# Nanobody design against a STAS domain-containing protein

The target is a STAS domain-containing protein from an Omnitrophica bacterium.

Target sequence: MSSENSKFDQESRVEDGIVIWEVNGALRQDNLGDLKKKLGKLLHEGHHYFIFDFEGLNALDSQGIGFFISALREIRSRNGRMVLIRVDAKFAALFELTLLNRVFEMFTDLETAKKSFGPVKDKEPV

Starting nanobody (VHH), numbered sequentially along the chain: QVQLVESGGGLVQPGGSLRLSCAASGSDGDLLLMGWYRQAPGEQRESVASMNFVGRTNYADSVKGRFTISRDNAKNTVALQMNSLKPEDTAVYYCHALYYSRDIFNLYWGQGTQVTVSS

In silico complex, binder last:
């Protein structure tokens, strides 16, 4: 209930060559500009491996989903990889109904997701 | 809008092979995913295989190792190579495609093509 009124917040850090990007609260259209700019900057700086952490995300509309689709496209165009973690059951069910679970790669936790990247430290940005 | 045109179905003996093809014509924004569902008489439609716009595939457990989905990037076409066919693979196979345009997700279906695996 209160989560639908939560302000959107996001923070990122780099661990083992992977950007860990936390998204919290309600993601709405007016938050997307900042996310797009930050993604562009991280890609320009040579980061190509991304984990988006959804644990604190309380609301996500189709425009927010559109950002993640565009992010996936941009990251993969640079031979990178993007995965989602800690996607709440309500979002996971919605993704299954809309087939987005076949578009986005998802893991339950950070450590499993990090292992799925393999030898990221040995790869050069392109 | 988008129209999906399927081809390649038919009658084949157990152990045989078939190759299905599906071409998307028209446009409705970004093509996110193409794939195949199947439906046998009296059963619910089930997912068989899909490929998303970054090349990631998904397969039903019952077809892994026997079926391969592939894509022709230039033609918005996917193909399903079906090897080692079994009678339980008999079904109408439907192509599907998921599009995204301006906050709207649209799922399109083909007319279906019959695959029959029988002695």
């Amino acid at each position: 209930m209160s989560s639908e009124n939560s302000k959107f917040d996001q923070e990122s850090r780099v661990e083992d060559g992977i950007v860990i990007w936390e998204v919290n609260g309600a993601l709405r259209q007016d938050n997307l500009g900042d996310l797009k700019k930050k993604l562009g900057k991280l890609l320009h700086e040579g980061h190509h491996y991304f984990i988006f952490d959804f644990e604190g995300l309380n609301a996500l509309d189709s425009q927010g989903i559109g950002f993640f689709i565009s992010a996936l496209r941009e990251i993969r165009s640079r031979n990178g990889r993007m995965v989602l973690i800690r996607v709440d059951a309500k979002f996971a069910a919605l993704f299954e109904l809309t087939l987005l679970n076949r578009v986005f790669e998802m893991f339950t936790d950070l450590e499993t997701a990090k292992k799925s990247f393999g030898p990221v430290k040995d790869k050069e940005p392109v | 809008q988008v129209q999906l045109v399927e081809s390649g179905g038919g009658l084949v003996q157990p152990g045989g092979s078939l190759r299905l093809s599906c071409a998307a014509s028209g446009s409705d924004g970004d093509l996110l995913l193409m794939g195949w569902y199947r439906q046998a008489p009296g059963e619910q439609r089930e997912s068989v295989a899909s490929m998303n716009f970054v090349g990631r595939t998904n397969y039903a457990d019952s077809v892994k190792g026997r079926f391969t989905i592939s894509r022709d990037n230039a033609k918005n076409t996917v193909a399903l190579q079906m090897n080692s066919l079994k009678p339980e693979d008999t079904a109408v196979y439907y192509c599907h495609a998921l599009y995204y345009s301006r906050d709207i997700f649209n799922l399109y279906w083909g007319q279906g093509t019959q695959v029959t695996v029988s002695s």

Everything said here about structures and binding comes from computational prediction rather than measurement.

## 1. N52A

The CDR2 substitution N52A has an essentially neutral predicted effect, and the parent sequence is kept. The binder's Asn52 hydrogen-bonds to the backbone of target Arg102 and Val103, whereas alanine retains only the packing against Val103. Among other small shifts, binder Arg56 gains a hydrogen bond to the backbone of target Asn101. The asparagine's hydrogen bonds therefore appear dispensable, or at least replaceable.

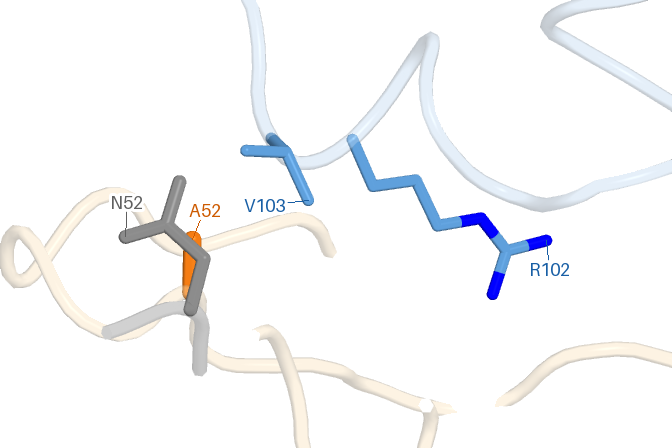
N52A beside target Arg102 and Val103, with the old side chain in gray, the new one in orange and target residues in blue. Each close-up shows one of several predicted models, with close polar atoms joined by dashes; the text follows the consensus of the predictions, so the two can differ.

## 2. F53N

F53N, in CDR2, is predicted to weaken binding greatly and is discarded. In the parent sequence, Phe53 lies against Ile69, Leu72 and Arg73 on a target helix. With asparagine, the binder can no longer be placed reliably on the target. A small polar amide probably cannot replace the broad nonpolar face that the ring presents to this patch.

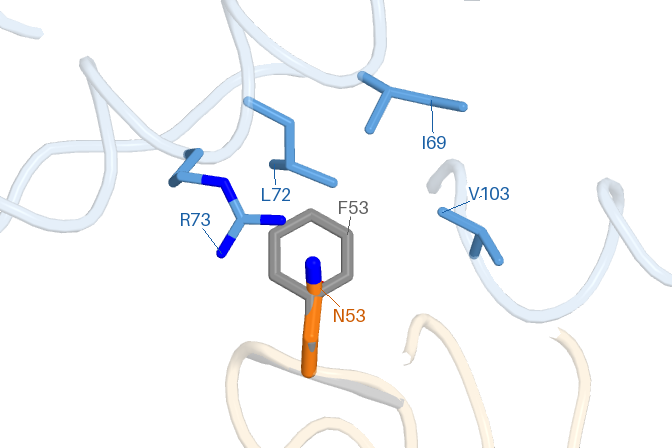
F53N, with the variant overlaid on the earlier design's pose, near target Ile69, Leu72, Arg73 and Val103.

## 3. S50V

Replacing CDR2 Ser50 with valine is computed to be strongly unfavorable, so serine stays. Both side chains only graze target Arg102, and the contacts do not explain the loss. Valine adds branched bulk and removes a hydroxyl, either of which might disturb the binder's own structure here.

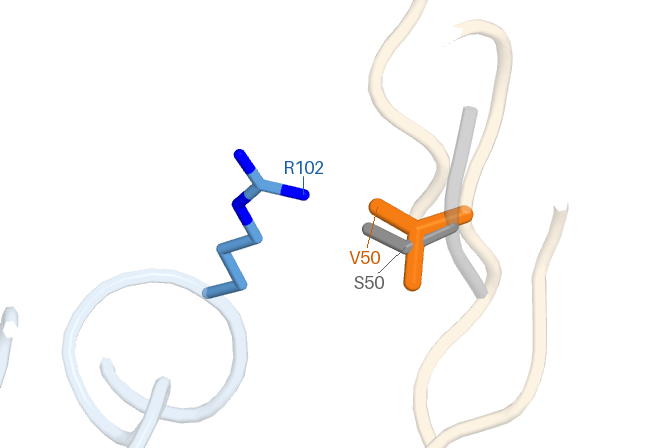
S50V next to target Arg102.

## 4. F53Y and V54F

Together, the CDR2 substitutions F53Y and V54F are expected to hurt, and neither is carried forward. Tyr53 keeps the contact with target Arg73 but loses Ile69 and Leu72. Phe54 still rests against target Leu72 and Arg76, but without the backbone hydrogen bond that Val54 makes to Arg76. Farther away, binder Tyr100 loses its hydrogen bond to target Ser62. The enlarged loop may sit less well on the helix, though neither substitution can be blamed individually.

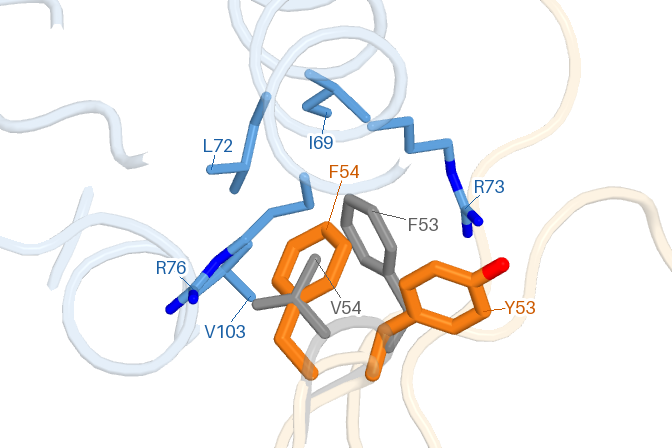
F53Y and V54F with target Ile69, Leu72, Arg73, Arg76 and Val103.

## 5. N52W

For N52W, the predicted effect is strongly negative, and the parent sequence is unchanged. Where CDR2 Asn52 reaches the backbone of target Arg102 and Val103, tryptophan leaves the complex without a dependable modelled arrangement. Alanine also gives up those hydrogen bonds and is tolerated, so the likelier problem is a lack of room for the indole ring.

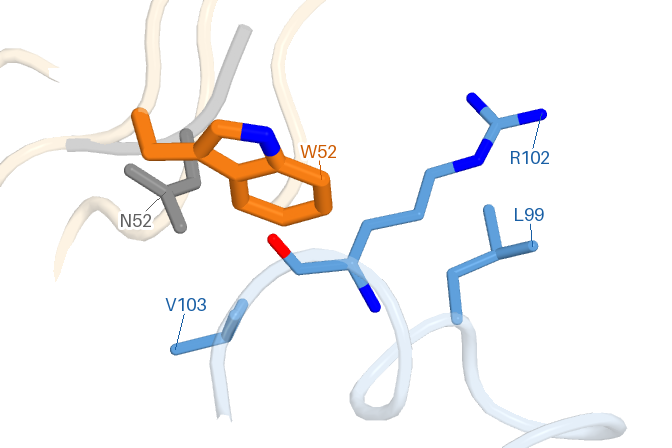
N52W near target Leu99, Arg102 and Val103.

## 6. L33F

The CDR1 substitution L33F is expected to hurt badly and is not kept. The binder's Leu33 fits against target Leu99 and Arg102, but with phenylalanine no convincing binding mode emerges. Both residues are hydrophobic, which suggests that the larger, rigid ring is the wrong shape for this space.

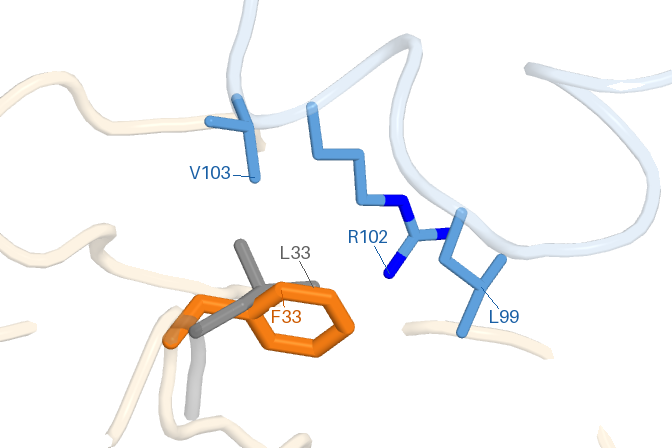
L33F among target Leu99, Arg102 and Val103.

## 7. F105L

F105L, in CDR3, is predicted to strengthen binding, and this variant becomes the parent sequence. Phe105 contacts target Ser62, Ile65, Ile69 and Leu100. Leucine keeps Leu100, gives up the others and picks up Thr98, while binder Asn58 comes into contact with target Arg102. The smaller, more flexible side chain may settle more comfortably by Thr98 and Leu100. Touching more of the target does not necessarily mean fitting it better.

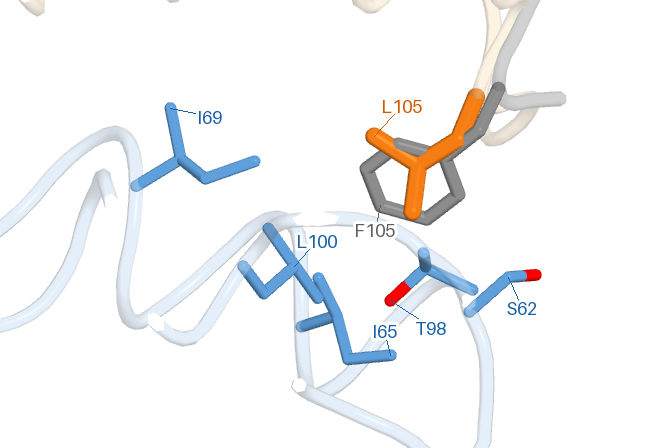
F105L with target Ser62, Ile65, Ile69, Thr98 and Leu100.

## 8. V54T and Y100F

Combining V54T in CDR2 with Y100F in CDR3 is computed to be favorable, and both enter the parent sequence. Threonine, similar to valine in shape, preserves the packing and backbone hydrogen bond with target Arg76 and also contacts Leu72. Phe100 loses the tyrosine's hydrogen bond to the backbone of target Ser62 but stays against Gly66 and Ile69. Binder Asp103 also gains packing against Ser62.

Glycine leaves an open spot on a helix surface that a flat ring can cover, and the ring seems to matter more here than its hydroxyl. The gain cannot be assigned to either substitution alone.

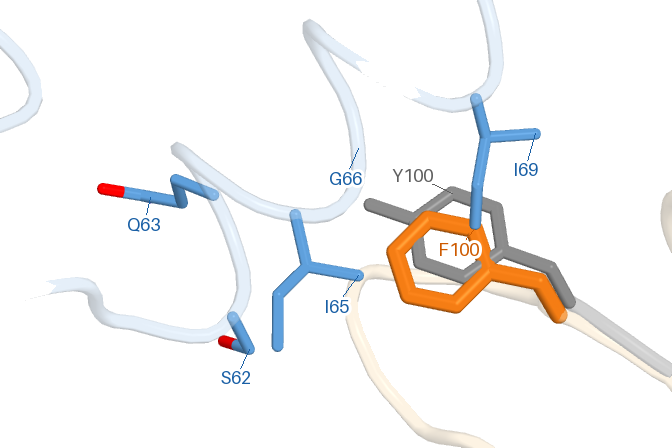
Y100F beside target Ser62, Gln63, Ile65, Gly66 and Ile69.

## 9. S50A

The predicted effect of S50A in CDR2 is negative, so Ser50 is retained. Alanine, like serine, makes only marginal contact with target Arg102, which again leaves the result unexplained. Since both a smaller and a larger nonpolar residue do worse, the serine hydroxyl may be useful, with valine's bulk adding a further penalty.

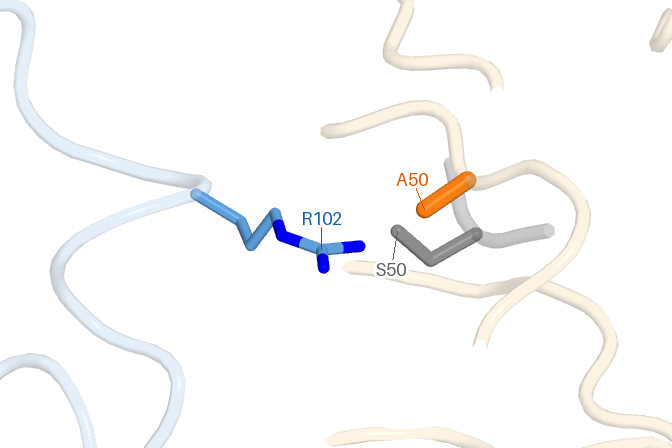
S50A next to target Arg102.

## 10. L33A

Shortening CDR1 Leu33 to alanine is predicted to weaken binding sharply, and the variant is dropped. Leucine's packing against target Leu99 and Arg102 gives way to faint contact with Arg102 and Val103. Binder His96 now meets Leu99, but Thr54 loses its backbone hydrogen bond to target Arg76, and Asn58 loses its contact with Arg102. Taken with L33F, this points to a closely sized site that alanine underfills and phenylalanine crowds.

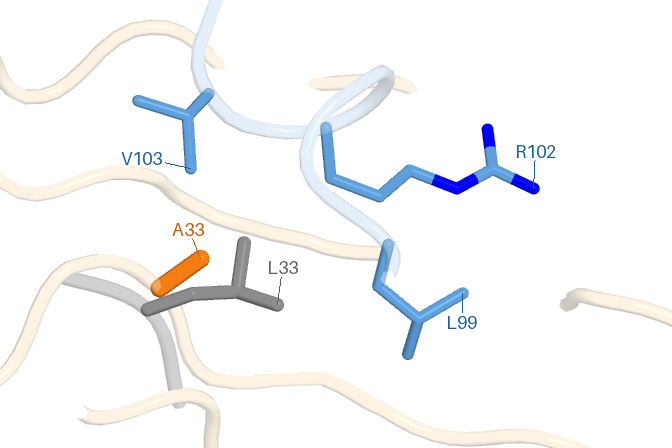
L33A among target Leu99, Arg102 and Val103.

## 11. L107N

L107N, in CDR3, is expected to help and is adopted into the parent sequence. Leu107 rests against target Leu99, whereas asparagine only brushes it. Binder Leu98 also loses its packing against Leu99, while Asp30 gains packing against target Arg73. These contacts do not readily account for the improvement. A polar residue may suit this edge of the interface, or may let CDR3 sit differently.

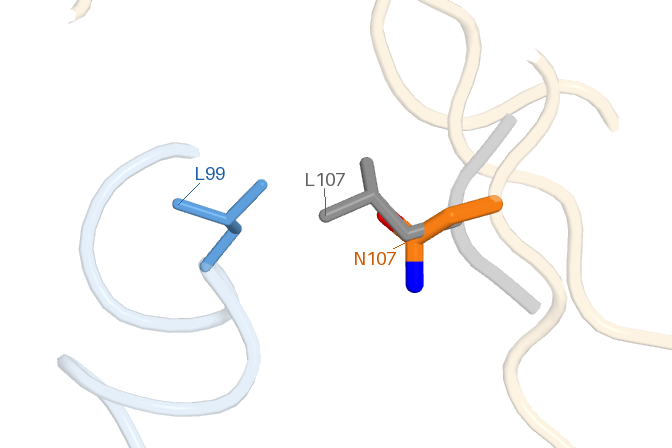
L107N near target Leu99.

## 12. D103N

The CDR3 substitution D103N is computed to make little difference, and Asp103 stays. Either residue forms a backbone hydrogen bond to target Ser62 and lies against Ser62 and Gln63. The two side chains are nearly the same shape and these partners are uncharged, so the negative charge appears unnecessary.

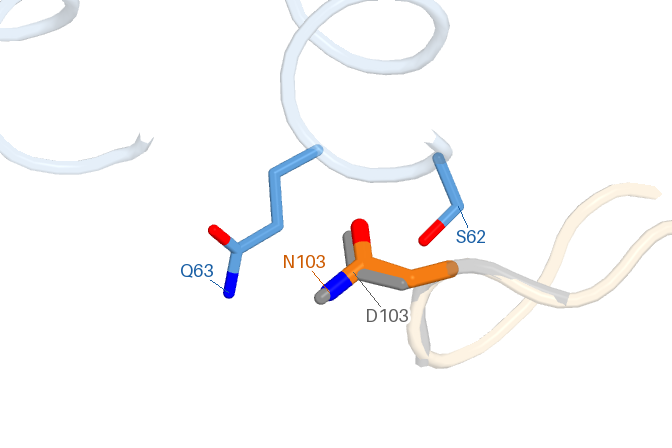
D103N beside target Ser62 and Gln63.

## 13. R56I and F100W

Pairing R56I in CDR2 with F100W in CDR3 leaves predicted binding about the same, and the parent sequence is retained. Isoleucine still contacts target Glu105 but cannot form the arginine's salt bridge. Tryptophan covers target Gly66 and Ile69, as phenylalanine does, and extends to Ser62 and Ile65. The wider coverage may offset the lost charge pair, or both substitutions may be nearly neutral.

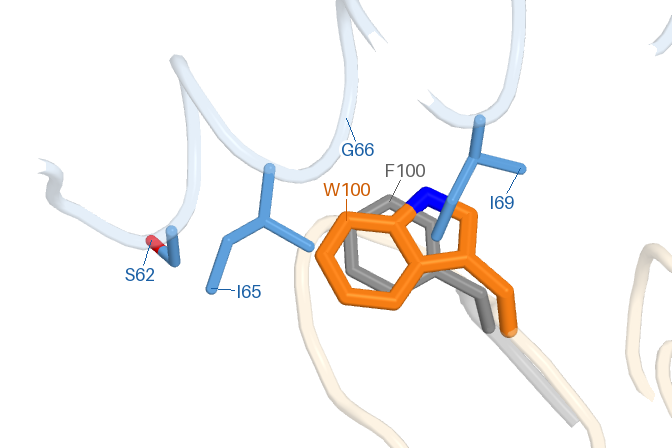
F100W with target Ser62, Ile65, Gly66 and Ile69.

## 14. L31Y and D103N

L31Y in CDR1 together with D103N in CDR3 is computed to be unfavorable, and neither is kept. The backbone of Leu31 hydrogen-bonds to target Arg73, but Tyr31 makes no consistent contact with the target. Asn103 now hydrogen-bonds to target Gln63, losing the backbone bond to Ser62 and the packing against both residues. Because D103N alone is neutral in this parent sequence, the tyrosine is the likelier cause, perhaps by shifting CDR1, although the substitutions could also interact.

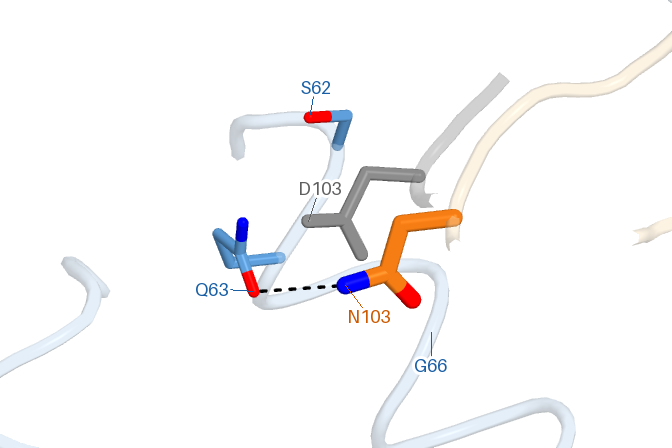
D103N near target Ser62, Gln63 and Gly66.

## 15. L98N

The CDR3 substitution L98N is predicted to weaken binding, so leucine remains. Leu98 lightly touches target Thr98 and Leu99, and asparagine keeps only a slight contact with Thr98. Binder Asn52 gains packing against target Val103. Such small changes explain little, but the leucine may support CDR3 or help shield the nonpolar surface around target Leu99.

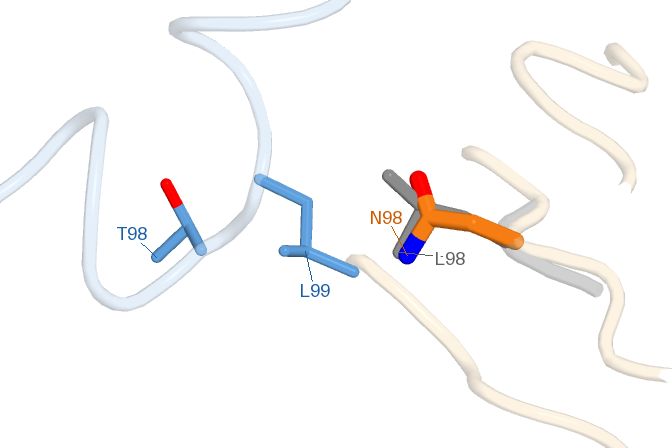
L98N near target Thr98 and Leu99.

## Final design and what the target wants

The best design is variant 11, which carries V54T, Y100F, F105L and L107N. It is predicted to bind much better than the starting nanobody, and its interface is modelled with confidence.

Final sequence: QVQLVESGGGLVQPGGSLRLSCAASGSDGDLLLMGWYRQAPGEQRESVASMNFTGRTNYADSVKGRFTISRDNAKNTVALQMNSLKPEDTAVYYCHALYFSRDILNNYWGQGTQVTVSS

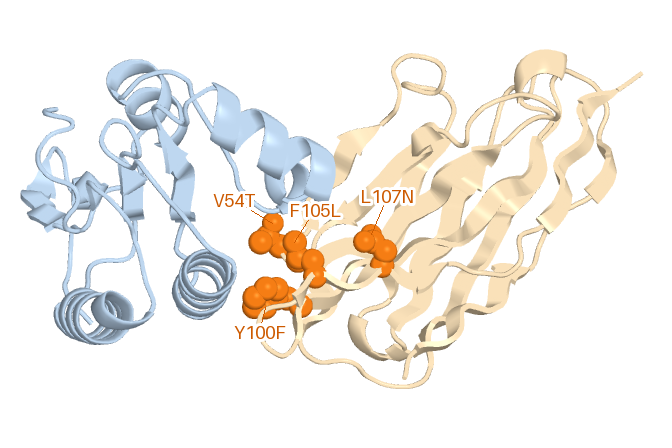
The final complex, with the target in pale blue, the binder in pale orange and side chains that differ from the start as orange spheres.

The predictions favor well-fitted hydrophobic side chains on two target surfaces. On the helix from Ser62 to Arg76, binder Phe53 meets Leu72 and Arg73, while an aromatic ring at binder position 100 covers Gly66 and Ile69. On the stretch from Thr98 to Val103, binder Leu33 fits against Leu99 and Arg102, and leucine is preferred to phenylalanine at binder position 105, beside Thr98 and Leu100.

Polar contacts surround this core. Binder Asp30 and Arg56 form salt bridges with target Arg73 and Glu105, and Ser47 hydrogen-bonds to target Arg102, although none of these is tested alone. The backbones of binder Leu31, Thr54 and Asp103 bond to target Arg73, Arg76 and Ser62, respectively. Binder position 52 accepts asparagine or alanine, position 103 accepts aspartate or asparagine, and position 107 does better with asparagine than with leucine. Binder Ser50 and Leu98 are worth keeping despite their slight contact with the target.

The predictions argue against resizing binder Leu33, putting a small polar residue at 53, adding a bulky ring at 52 or making position 50 nonpolar. On evidence from paired substitutions only, they also discourage tyrosine at binder position 31 and enlarging positions 53 and 54 together.